The target is a thioredoxin-like fold domain-containing protein from Candidatus Desantisbacteria.

Target sequence: MVVKIFGKDSCDVCKSMQEKFKIFLEHWNIAGRVEVKYHSIDTVDGLAEAALQDATNVPAIIIEKGGQELIRWQGRAVESKEFKPHFESLIKEGSLNLNK

Starting minibinder sequence: MTYEEAMQDLINALQQGVEEGRSFDELVIIIRDGVRMIPREHPGVSRERTLADLKRVLAKVYAKMAAQ

All structures here are computed rather than measured, so read every effect on binding as a prediction.

Is the binder edit I11L harmful or helpful to the complex? Helpful, as predicted by the model, and this mutant becomes the baseline. Position 11, in helix 1, makes no lasting contact with the target as either residue. The binder's R36 newly meets the target's D54, so the benefit may be indirect.

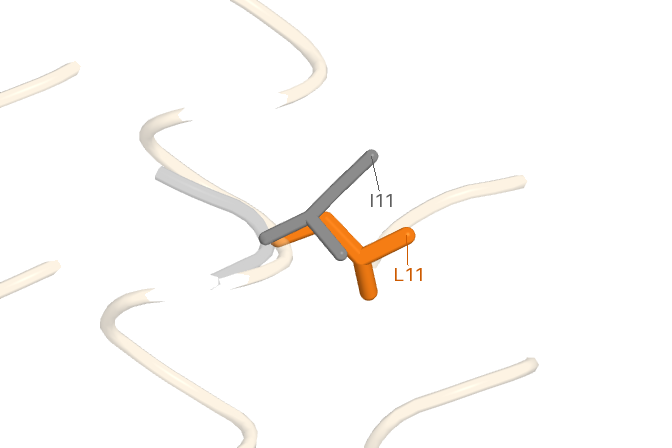
Close-up of I11L, with the old side chain gray and the new one orange; target residues, blue in close-ups, are too distant to appear. Only one of the repeated predictions is pictured each time, with dashes for its possible hydrogen bonds; a bond that most other predictions lack is treated as absent in the text.

What is the verdict on L58E with Y62F: a help, a hindrance, or neither? A large predicted hindrance, so the baseline stands. In helix 3, L58 lies against the target's L47 and A48, while Y62 hydrogen-bonds to the backbone of target I41 and touches D42, T43, V44 and L47. The mutant cannot be placed reliably on the target. Burying a charge may be costly, but the two edits are not separated.

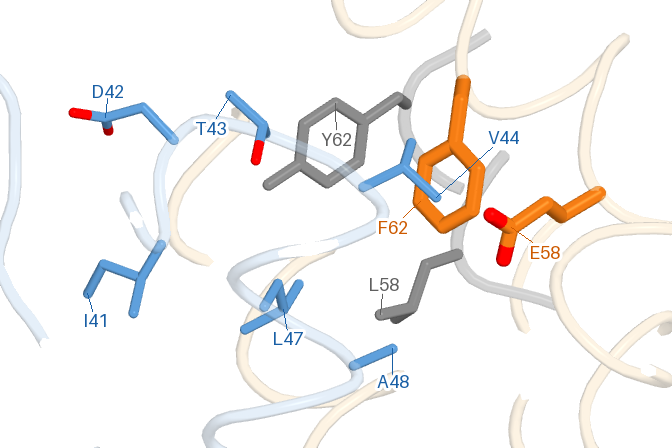
L58E and Y62F beside target I41, D42, T43, V44, L47 and A48.

Is the binder improved by R47S? It appears not; predicted binding hardly changes, and the edit is dropped. R47, in helix 3, forms a salt bridge with target E49 and rests on L52, but also sits near the target's positive K4. Serine only grazes L52, and the binder's V35 loses that residue. Removing an attraction and a repulsion together may roughly cancel out.

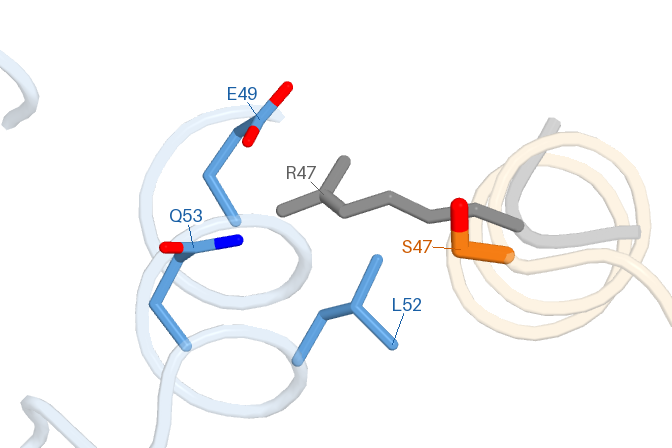
R47S with target E49, L52 and Q53.

Which direction does the affinity move with I31M and L51W? Sharply downward in the prediction, and neither is kept. I31, in helix 2, touches target L47, and L51, in helix 3, sits against target A48, E49 and L52. No dependable bound arrangement emerges for the mutant. Tryptophan may be too bulky so close to the target's helix, although methionine could share the blame.

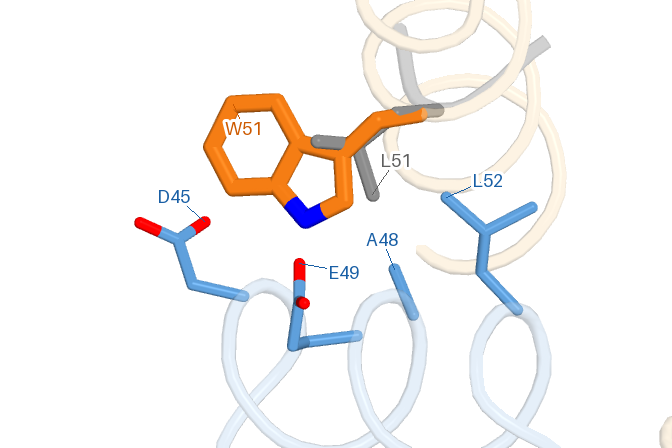
L51W with target D45, A48, E49 and L52.

Is L58Y harmful or helpful to the complex? Very harmful to modelled binding, so leucine stays. Tyrosine keeps the contacts with target L47 and A48 and adds V44. Elsewhere, however, the binder's F24, R36 and T50 lose touch with target L47, D54 and L52, respectively. The larger ring plausibly props the surfaces apart, gaining locally at the expense of the wider fit.

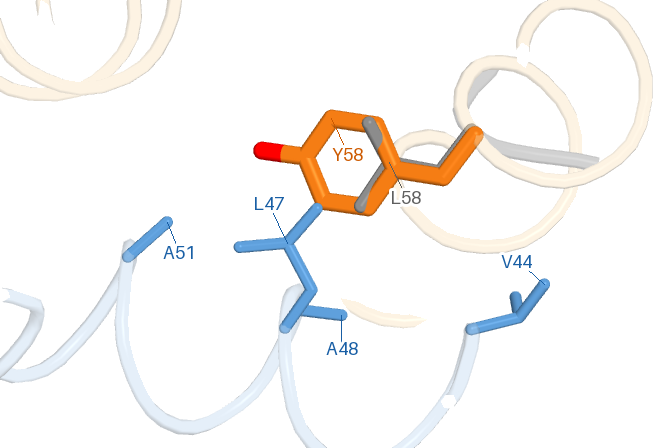
L58Y with target V44, L47, A48 and A51.

Would L51M be a help, a hindrance, or neither? Neither, really, by prediction, and the baseline is unchanged. Methionine meets the same target residues as leucine: A48, E49 and L52. A flexible, nonpolar side chain of similar volume seems able to do the same job.

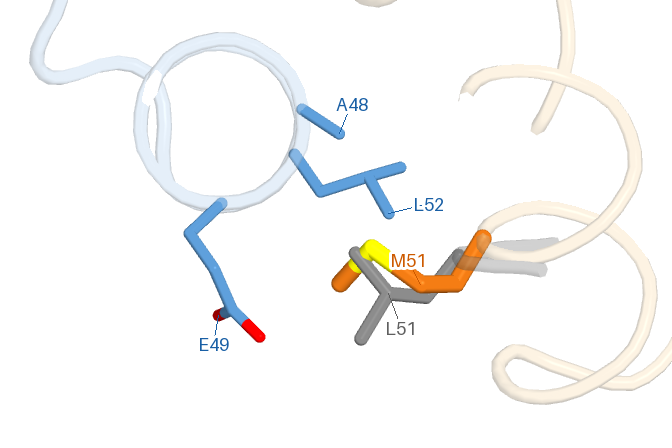
L51M with target A48, E49 and L52.

Is the binder improved by V35F with L54F? It appears not; computed binding worsens greatly, and both are discarded. V35, in helix 2, contacts target A51 and L52, while L54, in helix 3, contacts target A48. With both phenylalanines, the binder's placement becomes uncertain. Alanines let a partner helix approach closely, so there may be little room for rings, though neither edit is tested alone.

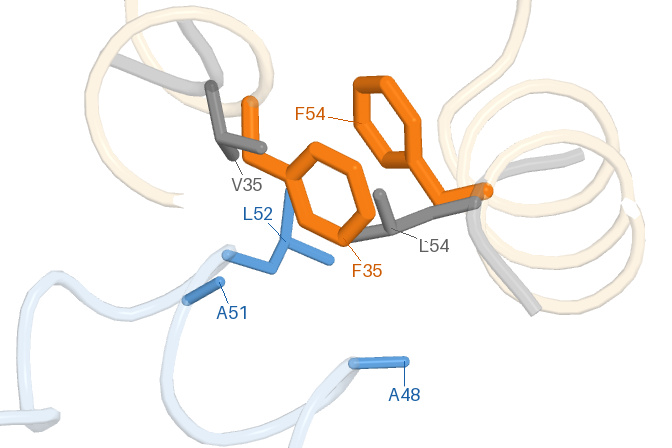
V35F and L54F with target A48, A51 and L52.

Which way does the affinity move with A59Q? Nowhere; the predicted affinity stays about level, and alanine remains. A59, in helix 3, only brushes target V44. Glutamine makes fuller contact with it, while the binder's R36 loses target D54. The added contact evidently brings no net gain.

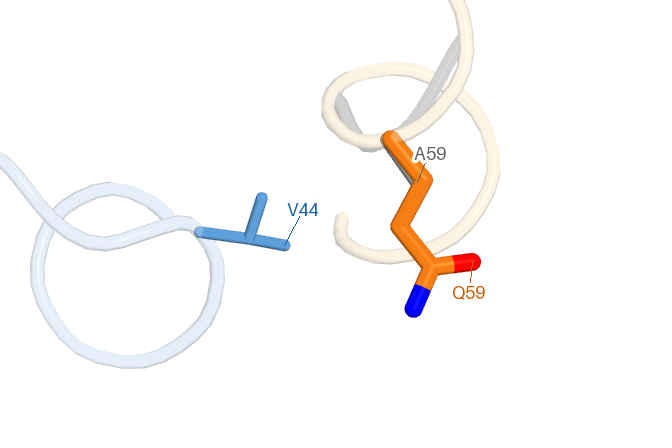
A59Q with target V44.

Does T50Y harm or help the complex? It is predicted to do considerable harm and is not carried forward. Both side chains at this helix 3 position touch target L52. The binder's R36 loses target D54, and its R47 loses both the salt bridge to target E49 and the proximity to K4. Similar losses are tolerated in earlier mutants, so they explain little; the bulk of tyrosine may be the trouble.

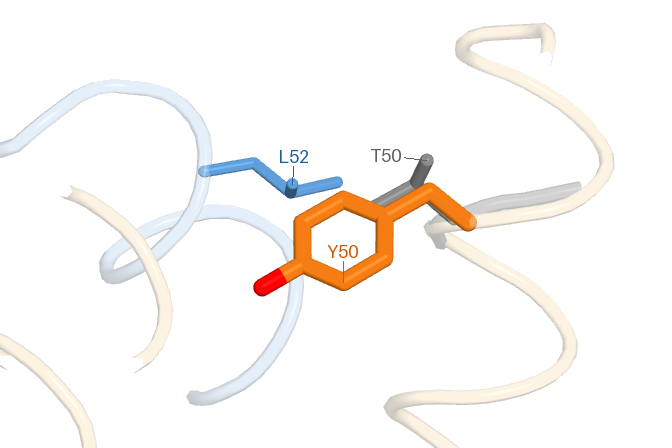
T50Y with target L52.

What is the verdict on I31L with P39R: a help, a hindrance, or neither? A help to predicted binding, and both helix 2 edits join I11L in the baseline. L31 keeps isoleucine's contact with target L47 and also reaches A51. Where P39 only skims target L52, R39 lies against it and hydrogen-bonds to its backbone. The binder's L54 gains L52 as V35 loses it, and K55 gives up target V44 and its salt bridge with D45. Better nonpolar fit, the hydrogen bond and removal of a proline from a helix could each contribute, so neither edit earns sole credit.

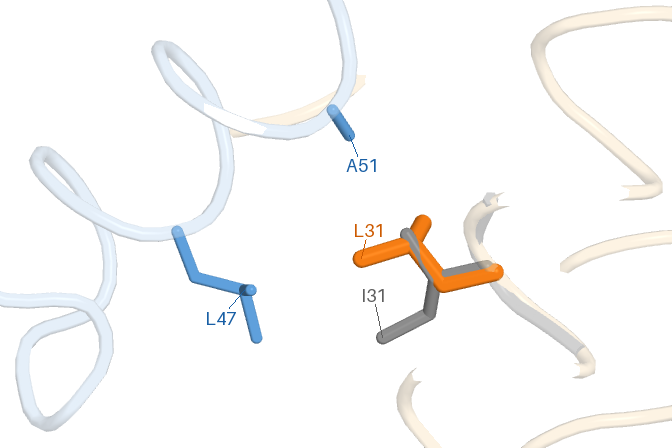
I31L with target L47 and A51.

Is this new baseline improved by L58D? It appears not; modelled binding is much the same, and leucine is retained. Aspartate preserves the contacts with target L47 and A48, adds V44 and hydrogen-bonds to the backbone of A48. The binder's A59 gains target V44, while F24 loses target L47. The hydrogen bond may offset the cost of burying a charge. Set beside L58Y on the earlier baseline, this suggests that size matters more here than a nonpolar character.

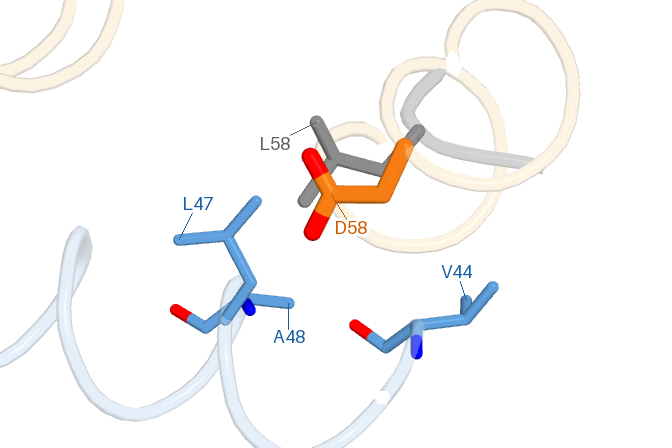
L58D with target V44, L47 and A48.

Which direction does the affinity take with L51V and Y62Q? It is expected to stay roughly put, and neither is adopted. Valine holds leucine's contacts with target A48, E49 and L52. Glutamine keeps only target V44 among tyrosine's partners, losing the hydrogen bond to I41. The binder's K55 and L58 pick up V44, while L54 loses target L52. Tyrosine's broad footprint seems dispensable, unless the other changes compensate.

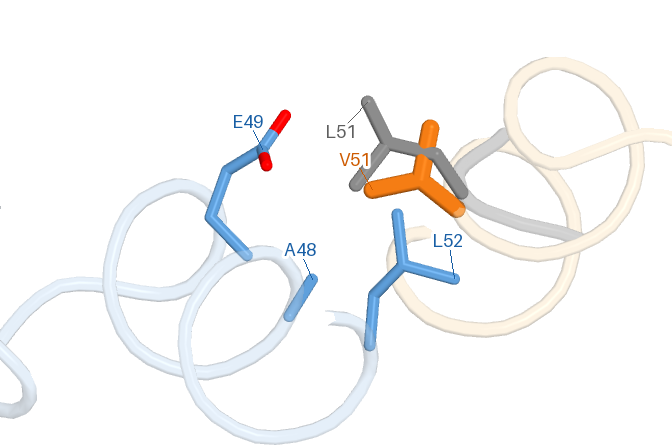
L51V with target A48, E49 and L52.

Is V28E with R36P harmful or helpful to the complex? Severely harmful in the prediction, so the baseline holds. In helix 2, V28 rests against target T56, and R36 forms a salt bridge with target D54. E28 makes only glancing contact with target I41 and T56, and P36 has no stable partner, though the binder's R32 gains a hydrogen bond to T56. Poorer packing, the missing salt bridge or proline's disruption of the helix could each be responsible.

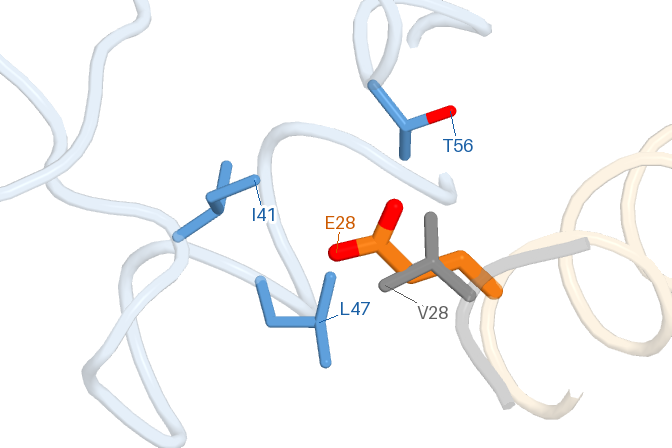
V28E with target I41, L47 and T56.

Is Y62A a help, a hindrance, or neither for binding? Neither, really, as computed, and tyrosine stays. Alanine gives up the hydrogen bond to target I41 and the contacts with D42, T43 and L47, leaving a faint touch on V44. This single edit supports the idea that a residue can cover much of a surface while adding little to predicted binding.

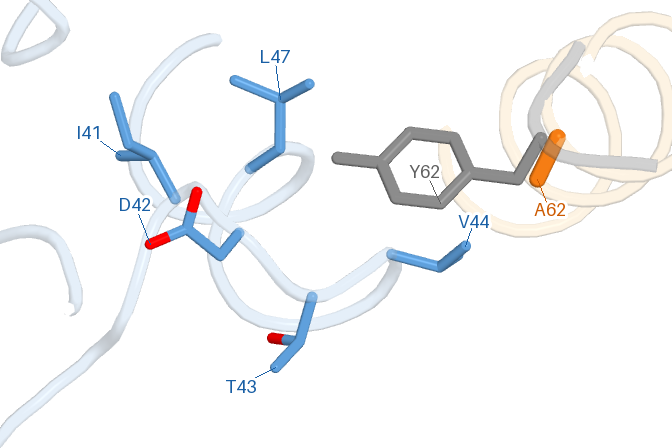
Y62A with target I41, D42, T43, V44 and L47.

Does K55R improve the binder? Apparently not; the prediction barely shifts, and the edit is left out. In the baseline, K55 of helix 3 touches target D45 without a salt bridge. Arginine forms one, while the binder's L54 loses target L52. Ion pairs compete with water, which may be why this one yields no clear benefit.

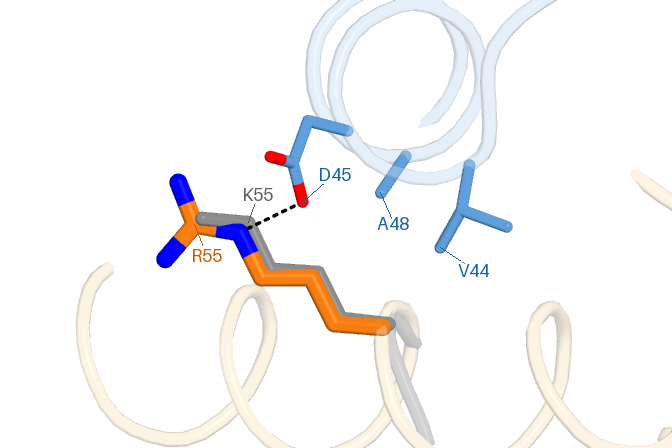
K55R with target V44, D45 and A48.

Where does the affinity go with R32V and L51V? Steeply downward, by prediction, and both are rejected. R32, in helix 2, lightly touches target D54 and T56, whereas V32 settles against T56. V51 keeps target E49 and L52 but loses A48. The binder's L54 and Y62 lose target L52 and T43, respectively, and K55 gains V44. Since L51V is tolerated alongside Y62Q, suspicion falls on R32V or the combination, though arginine's slight contacts do not explain so large a drop.

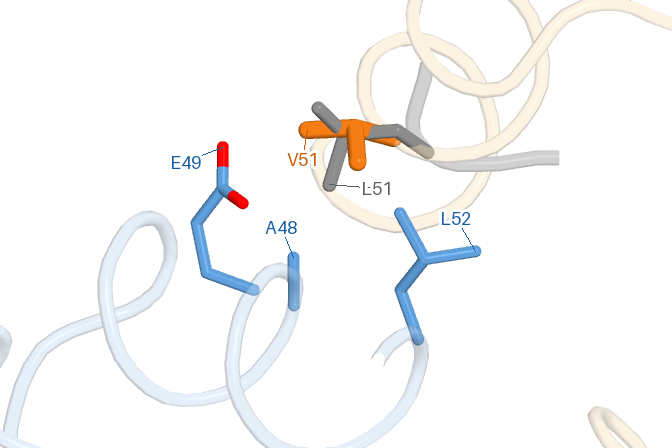
L51V with target A48, E49 and L52.

The best design overall carries I11L, I31L and P39R. It is predicted to bind far better than the start, with a confidently modelled interface.

Final sequence: MTYEEAMQDLLNALQQGVEEGRSFDELVIILRDGVRMIRREHPGVSRERTLADLKRVLAKVYAKMAAQ

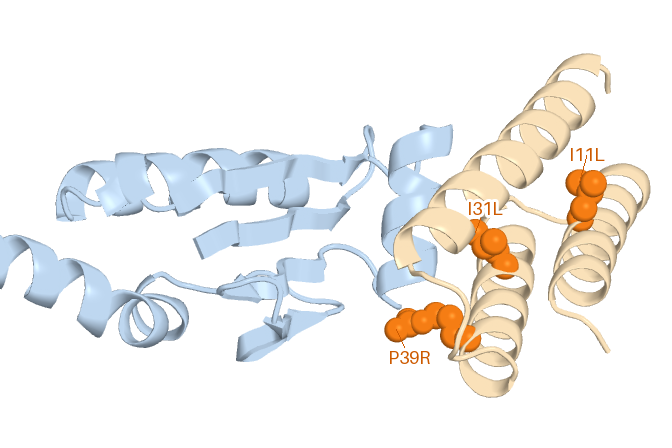
The whole final complex, with the target pale blue, the binder pale orange and the side chains changed by I11L, I31L and P39R as orange spheres.

The predictions favor a binder whose helices 2 and 3 fit closely around the target's nonpolar L47, A48, A51 and L52. Medium-sized aliphatic side chains supply that fit: leucine at binder positions 31, 51, 54 and 58 and valine at 35, flanked by F24, V28 and a small T50. Methionine is tolerated at 51 and aspartate at 58, without gain. Away from the interface, leucine is preferred to isoleucine at 11.

Around this patch, the favored design has R39 hydrogen-bonded to the backbone of target L52, R36 paired with target D54, and R32 retained, although none of these arginines is tested alone. Binder positions 47, 55, 59 and 62 accept the replacements tried with little predicted effect.

Above all, the predictions argue against new aromatic bulk facing the target's helix. Tyrosine at binder position 50 or 58 is very costly by itself, and rings at 35, 51 and 54 appear only in paired edits that fare badly. They also disfavor the combinations L58E with Y62F, V28E with R36P, and R32V with L51V.